# Reading the interface between a minibinder and a PRC-barrel protein

Our target is a PRC-barrel domain-containing protein from Archaea.

Target sequence: MVKFIIGRQLVGKKVVTNDGFDVGRFIDADISPITGKINAFIVEPNMDSNIANKLKIDSGQIKIPYNAVQAVNDYIVIDRKSM

Starting minibinder: SERTKVLQSEIAGLSREDRADLFNVMYFLAHNVKYYSFEELREMVRELIAGMSPRLREIIEATVDAFFADEAAQ

Predicted complex (target, then binder):
């Protein structure tokens, strides 16, 4: 169950777009109590990033819908178009 | 439902470390639901959470129940 072990290492992991732009760092996940599904990743934006500045920031955080997440490895890679 | 409201409150009250454990379980389920039966996945989850506090295990089991109920309704 290799992928299961990675979750505790996600906090602080860099979030980038699929075309290589820095978004910020992972801080939490939004999990539905109704469906048990992961709805979104909660990301602390990199304030120097042009992409992060174009996103809706709420209480210092960006909410990335989970269907935009393409890969979770050394980086969290998100589809720019699904954001 | 009253049970859903209780679970929502319990998840919101988890520590960062406990939320990471819950996330790990739900991430595992999301990526393995196509390959294993619900019974197999429940056993795997029980093994994965066996070392966690009884309270956290309860919250994870309830969230897993919600996940399987939703998957069954698809």
């Amino acid at each position: 169950m290799v992928k299961f072990i990675i979750g505790r290492q996600l906090v602080g992991k860099k979030v980038v777009t699929n075309d290589g732009f820095d978004v910020g760092r992972f801080i939490d996940a939004d999990i539905s109590p109704i469906t048990g599904k992961i709805n979104a990743f909660i990301v602390e934006p990199n304030m120097d990033s042009n992409i992060a500045n174009k996103l809706k920031i709420d209480s210092g955080q960006i909410k990335i819908p989970y269907n935009a997440v393409q890969a979770v490895n050394d980086y969290i890679v998100i589809d720019r178009k699904s954001m | 439902s009253e049970r859903t409201k209780v679970l929502q409150s319990e998840i919101a009250g988890l520590s960062r470390e406990d939320r990471a454990d819950l996330f790990n379980v739900m991430y595992f389920l999301a990526h393995n639901v196509k390959y294993y039966s619900f019974e197999e996945l429940r056993e795997m989850v029980r093994e994965l959470i066996a070392g966690m506090s009884p309270r956290l295990r309860e919250i994870i089991e309830a969230t897993v129940d919600a996940f399987f109920a939703d998957e069954a309704a698809q």

Every structure and every change in binding you meet here is predicted by computation, not measured.

## Along the binder's first two helices

We begin with I11V+H31F. The binder's Ile11 rests on target Pro33, while its His31 only grazes target Lys3 and Tyr66. This mutant is worth a look, because it impairs predicted binding. It cannot be placed reliably on the target, so contacts cannot tell us which mutation matters. The starting design remains the current lead.

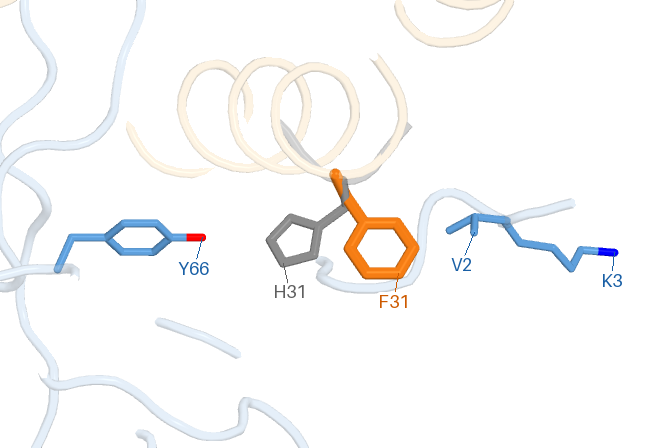
H31F beside target Val2, Lys3 and Tyr66, with the old side chain gray, the new one orange and target residues blue. Throughout, dashed lines are the polar contacts of just the one model drawn; the text goes by what most predictions agree on, which may be fewer bonds.

Next comes Y27V+D70K. The binder's Tyr27 lies against target Ile38, Tyr66 and Val72; its Asp70, on helix 4, touches target Thr35 and forms a salt bridge with Lys37. The modelled interaction suffers, and no dependable complex emerges. Losing the ring could hurt, as could setting lysine against lysine.

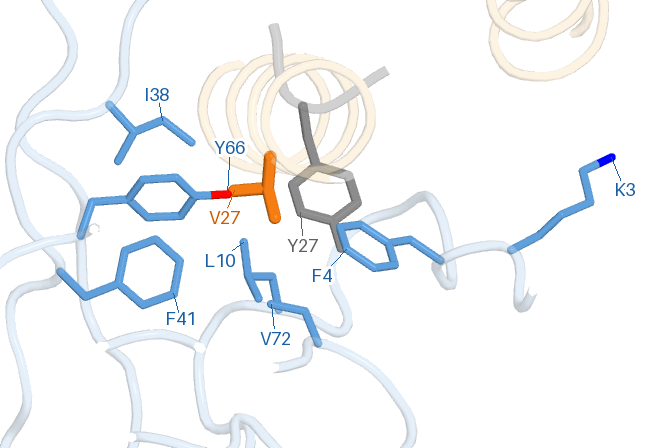
Y27V among target residues including Ile38, Tyr66 and Val72.

Now take R19L. The binder's Arg19 pairs with target Asp28 and hydrogen-bonds to the backbone of Ala29. Predicted binding after R19L is much weaker, with the binder's placement uncertain. Leucine's side chain can make neither polar interaction, which probably explains the loss.

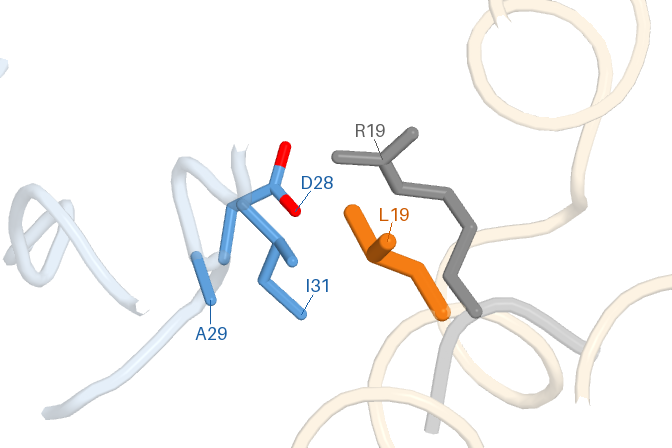
R19L beside target Asp28, Ala29 and Ile31.

One helical turn along, F23R replaces a ring nestled among target Gly7, Leu10, Ala29, Ile31, Ile38 and Phe41. It deserves a look, because it severely impairs computed binding. We have no trustworthy new contacts, but burying a charge in this hydrophobic pocket is likely to be costly.

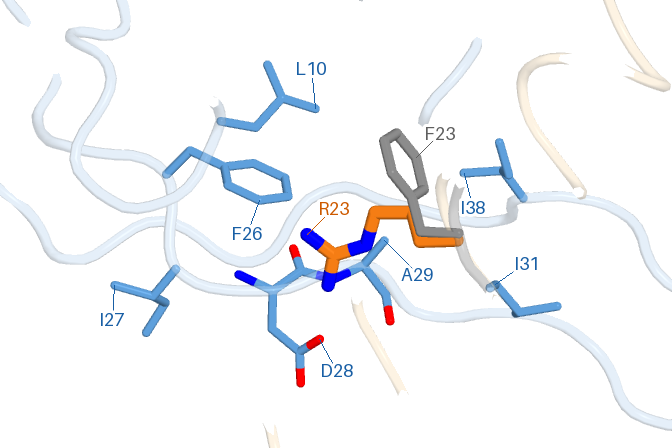
F23R, overlaid on the earlier design's pose, with target residues including Leu10, Ala29, Ile31 and Ile38.

## Helix 4 and the target's loops

With A66L+F67E we move to helix 4. The binder's Ala66 skims the target loop from Pro33 to Gly36, and its Phe67 leans on target Gly36 and Lys37. The predicted interaction suffers badly, leaving no clear binding arrangement. Glutamate may be a poor substitute for the ring, though leucine could share the blame.

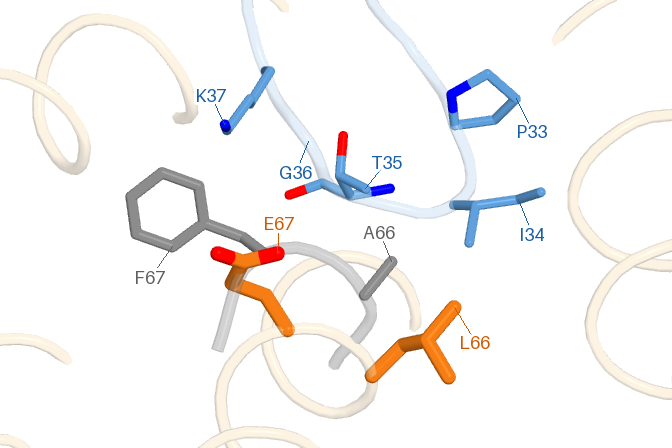
A66L+F67E along the target loop from Pro33 to Lys37.

N24H+F67S changes that same ring along with the binder's Asn24, which touches target Phe4 and Gly7 and hydrogen-bonds to the Gly7 backbone. Binding is expected to be weaker, and again the placement is unresolved. Histidine may fit poorly against the backbone, or serine may cover too little of the loop.

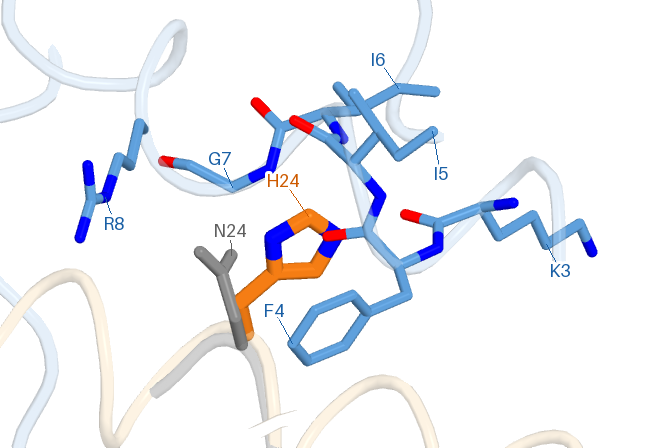
N24H, overlaid on the earlier design's pose, beside target Lys3 through Arg8.

Still working from the start, we try A20L+N24D. The binder's Ala20 hardly reaches target Arg8, and its Asn24 holds the Gly7 backbone as we just saw. This pair merits attention, because it improves predicted binding, and it becomes the current lead. Leu20 reaches target Val11 and Phe26, while Asp24 touches target Ile6 and Gly7 and hydrogen-bonds to the backbones of Gly7 and Arg8. Elsewhere, binder Arg19 loses its bond to target Ala29, and binder Val25 leaves target Phe4. Added hydrophobic contact and a carboxylate facing backbone amides could each outweigh those losses.

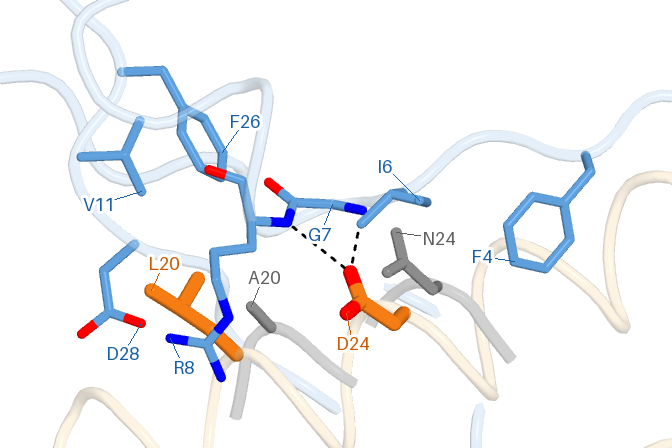
A20L+N24D with target residues including Gly7, Arg8, Val11 and Phe26.

On that lead we make M44R+D70H. The binder's Met44, on helix 3, has no lasting target contact; its Asp70 meets target Thr35 and pairs with Lys37. The modelled interaction benefits, and we keep both mutations. Arg44 just brushes target Phe4, and His70 lies against Thr35 and Lys37 without the salt bridge. Binder Glu17 and Asp24 gain salt bridges to target Arg8, although some other helix 2 contacts lapse. The benefit may be indirect, and neither mutation can claim it alone.

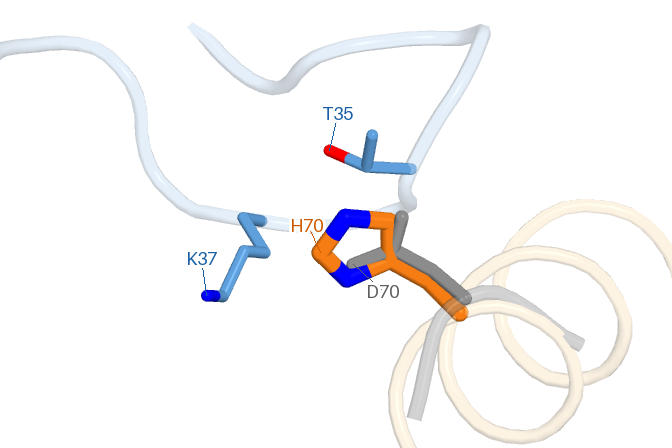
D70H beside target Thr35 and Lys37.

## The hydrophobic pocket

Consider F23L+Y27V. In the current lead, Phe23 contacts target Gly7, Leu10, Phe26, Ala29, Ile38 and Phe41, while Tyr27 contacts target Ile5, Gly7, Leu10 and Ile38. Computed binding after this pair is far weaker. Leu23 meets target Phe26, Ala29 and Ile31, and Val27 keeps its predecessor's partners except Ile5. Perhaps the smaller side chains leave the pocket underfilled.

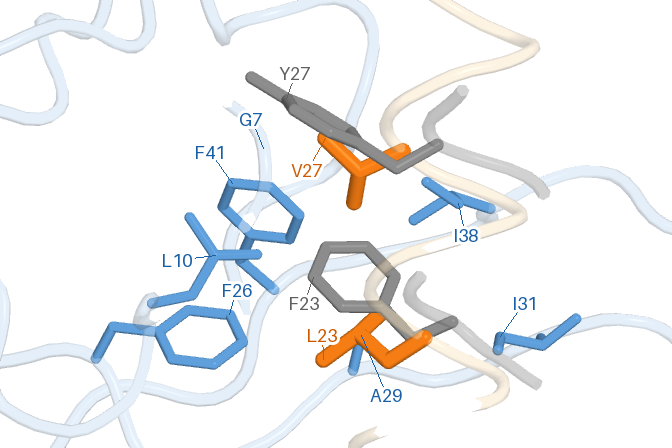
F23L+Y27V among target residues including Leu10, Phe26, Ala29 and Ile38.

What about F23L alone, replacing the same ring in the same pocket? It is worth examining, because it improves modelled binding, and it joins the current lead. Leu23 now settles against target Ile5, Ala29, Ile38 and Phe41, which suggests that a branched hydrophobic side chain fits well here. The previous mutant differs only at position 27, so with Leu23 present, its large loss traces to Y27V.

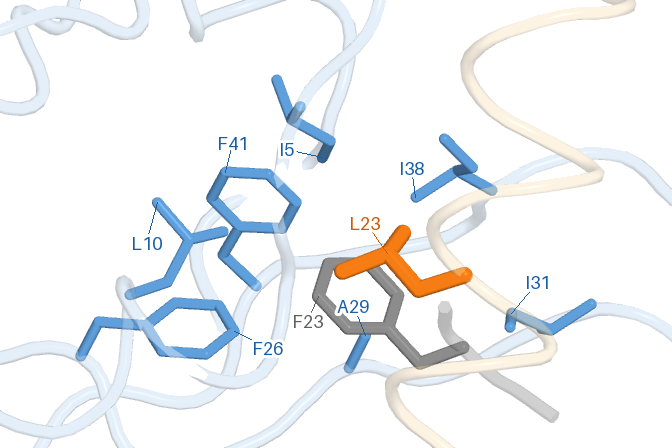
F23L among target residues including Ile5, Ala29, Ile38 and Phe41.

## Helix 3 and the target's N-terminus

L48F changes a helix 3 leucine that sits against target Phe4. The predicted interaction benefits, so we carry Phe48 forward. It still touches Phe4, and now binder Phe28 and Asn32 reach target Met1 and binder His31 reaches Val2. Some contacts go, including those of binder Tyr27 with target Lys3 and Phe4. Ring against ring may help seat the target's N-terminal segment.

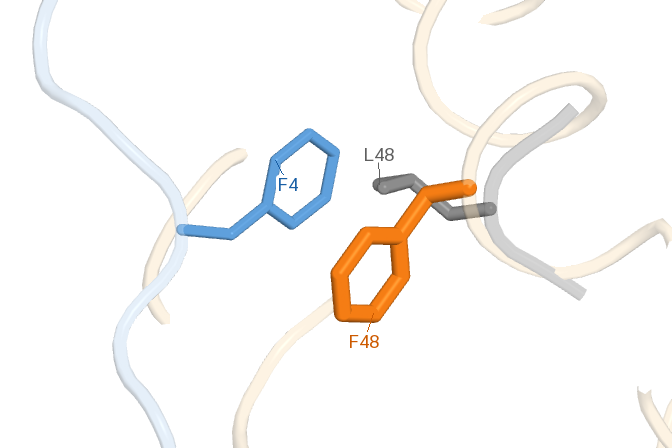
L48F beside target Phe4.

Staying here, E40W+F48V replaces the binder's Glu40, which touches target Met1, and the ring facing target Phe4. Binding is predicted to be much weaker. Trp40 only grazes target Val2, and although Val48 still meets Phe4, binder Phe28 and His31 lose target Met1 and Val2, respectively. A preference for bulk at 48 would fit valine, leucine and phenylalanine alike, but tryptophan may also contribute.

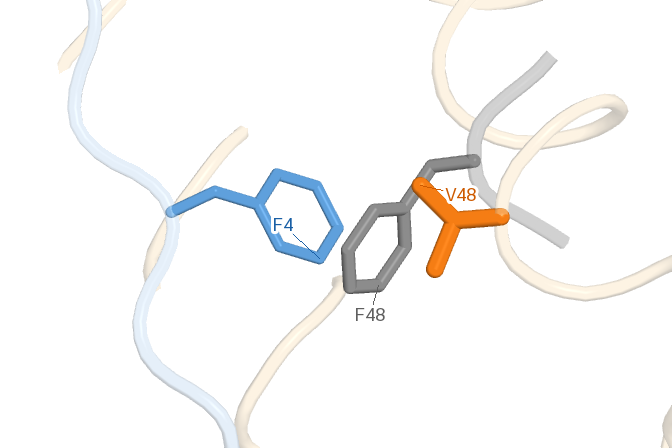
F48V beside target Phe4.

## The flanks, around target Lys37 and Asp28

Back on helix 4, F67L alone replaces the ring lying on target Gly36 and Lys37. This one repays a look, because it sharply impairs predicted binding. Leu67 finds no consistent partner, and binder Thr4, Leu7 and His70 lose contacts with the same target loop, despite gains elsewhere. Hydrophobicity alone seems insufficient; the loop probably needs the ring's reach and flat face.

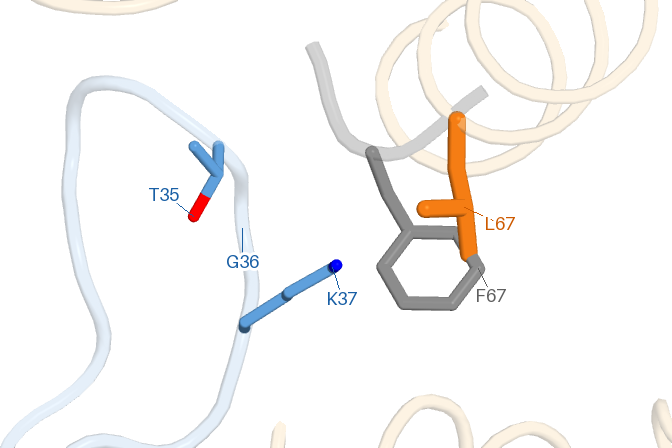
F67L beside target Thr35, Gly36 and Lys37.

At the start of helix 2, we try R16T+R19M. The binder's Arg16 lies on target Val11 and Asp28 and hydrogen-bonds to the Ile27 backbone, while its Arg19 pairs with Asp28. The computed interaction suffers greatly. Thr16 scarcely reaches target Ile27 and Asp28, and Met19 rests on Ile31 instead. As with R19L, leaving Asp28 without its positive partner is a likely cost, though both mutations remove polar contacts.

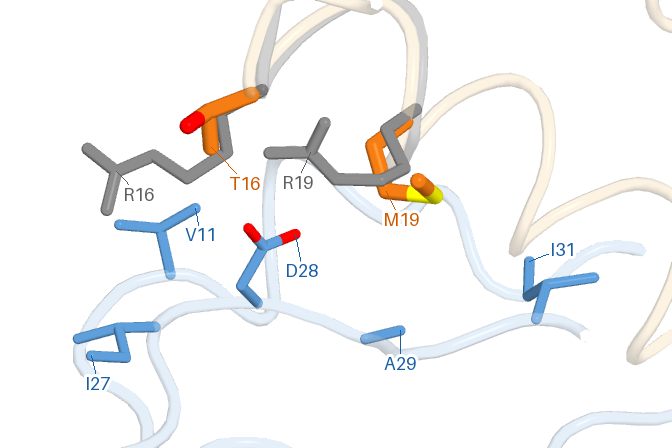
R16T+R19M with target Val11, Ile27, Asp28, Ala29 and Ile31.

R16W+E17D replaces the same Arg16 along with binder Glu17, now only lightly touching target Arg8. Modelled binding after these mutations is far weaker. Trp16 keeps contact with target Val11 and Asp28 but lacks the backbone bond, and Asp17 has no regular partner. Binder Leu23 also loses target Ile5 and Phe41, so a disturbance at this end of the helix may spread into the pocket.

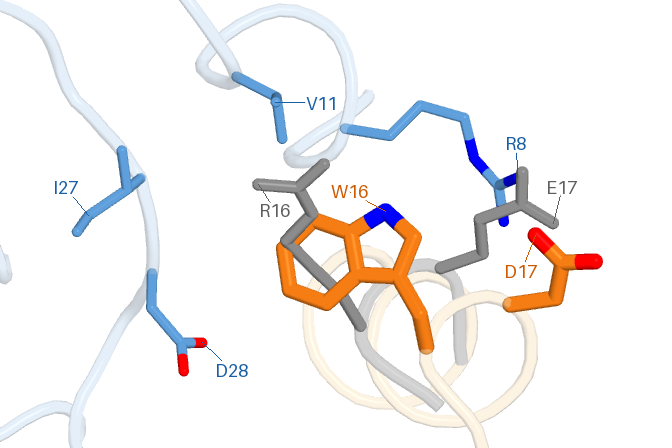
R16W+E17D with target Arg8, Val11, Ile27 and Asp28.

Now F67I+H70I, where the binder's Phe67 covers target Gly36 and Lys37 and its His70 meets Thr35 and Lys37. The pair is worth noting, because it greatly impairs expected binding. Ile67 merely brushes target Thr35, and Ile70 makes no sustained contact. As with F67L, binder Thr4 and Leu7 lose their hold on the loop, again suggesting that an aliphatic side chain cannot stand in for Phe67.

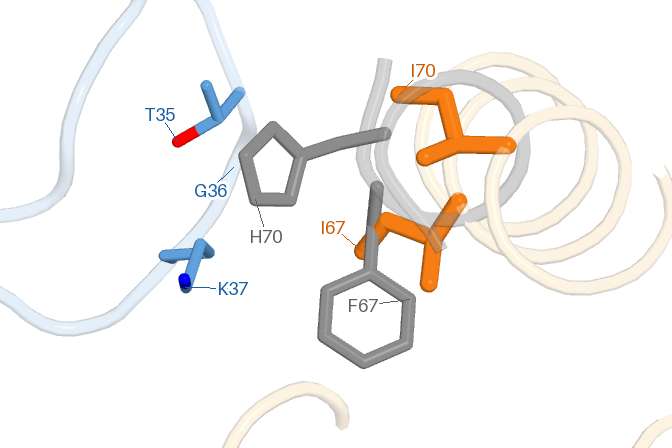
F67I+H70I beside target Thr35, Gly36 and Lys37.

Next door, A66M lengthens the alanine that skims target Pro33 through Gly36. The predicted interaction is essentially unaffected, so the current lead keeps alanine. Met66 does reach target Ile34, but that contact apparently adds little.

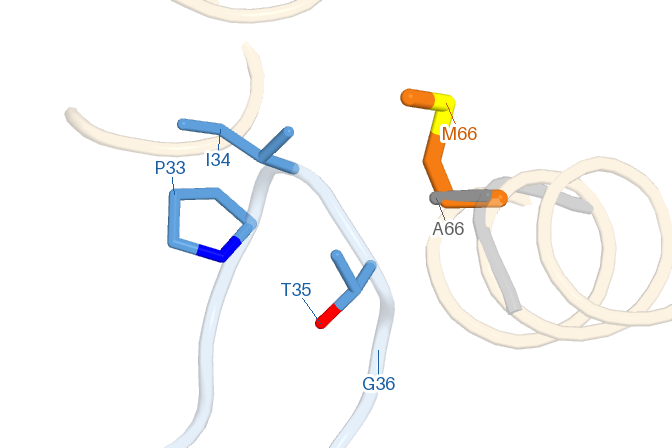
A66M beside target Pro33, Ile34, Thr35 and Gly36.

## The middle of helix 2

L23M+Y27I takes us back to the pocket. The binder's Leu23 touches target Ile5, Ala29, Ile38 and Phe41, and its Tyr27 touches target Ile5, Ile38, Tyr66 and Val72. Predicted binding after this pair is much weaker. Met23 meets target Phe26 and Ala29, while Ile27 retains only Ile38. Losing tyrosine's reach would fit the valine results, although we cannot separate out methionine's effect.

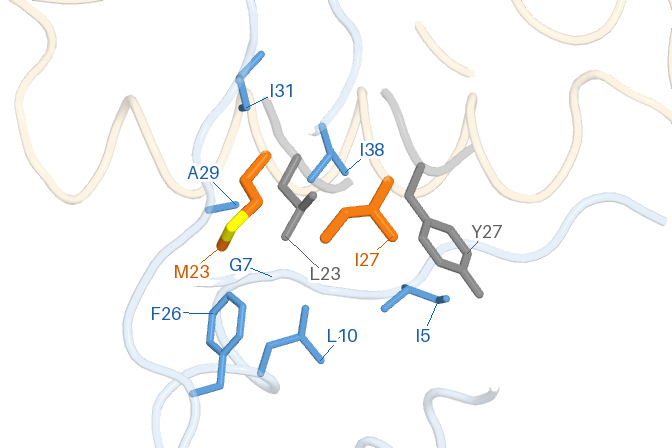
L23M+Y27I among target residues including Ile5, Phe26, Ala29 and Ile38.

## The whole interface

The best design in the series carries A20L+F23L+N24D+M44R+L48F+D70H. Its predicted binding is far better than the start's, and its interface is modelled with confidence.

Final sequence: SERTKVLQSEIAGLSREDRLDLLDVMYFLAHNVKYYSFEELRERVREFIAGMSPRLREIIEATVDAFFAHEAAQ

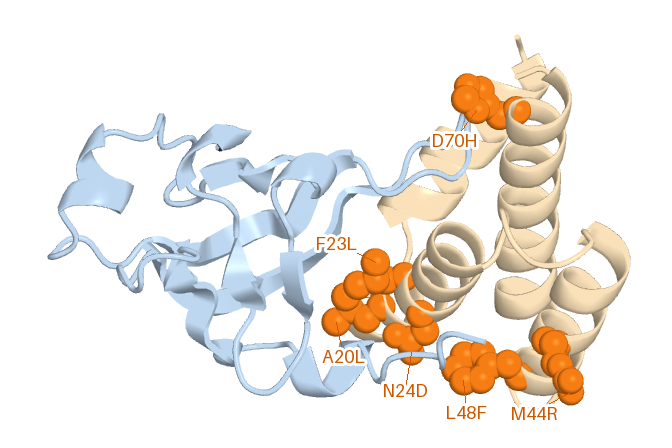
The final complex, with the target pale blue, the binder pale orange and side chains that differ from the start as orange spheres.

So what does this target want? At the center, the predictions favor leucine at binder position 23, in the pocket around target Ile38 and Phe41, with tyrosine at 27 reaching toward target Tyr66 and Val72. They favor phenylalanine at 48 against target Phe4, and at 67 against target Gly36 and Lys37. They also favor arginine at 19, and probably at 16, facing target Asp28. The binder's Leu20, Asp24, Arg44 and His70 are supported only as pairs: the first two offer hydrophobic contact and a hydrogen bond to the target backbone, and the others end up against target Met1 and the loop around Thr35, respectively.

The predictions argue against putting arginine in the pocket, swapping Arg19 for a hydrophobic residue, or trading the rings at 27, 48 and 67 for smaller aliphatic side chains.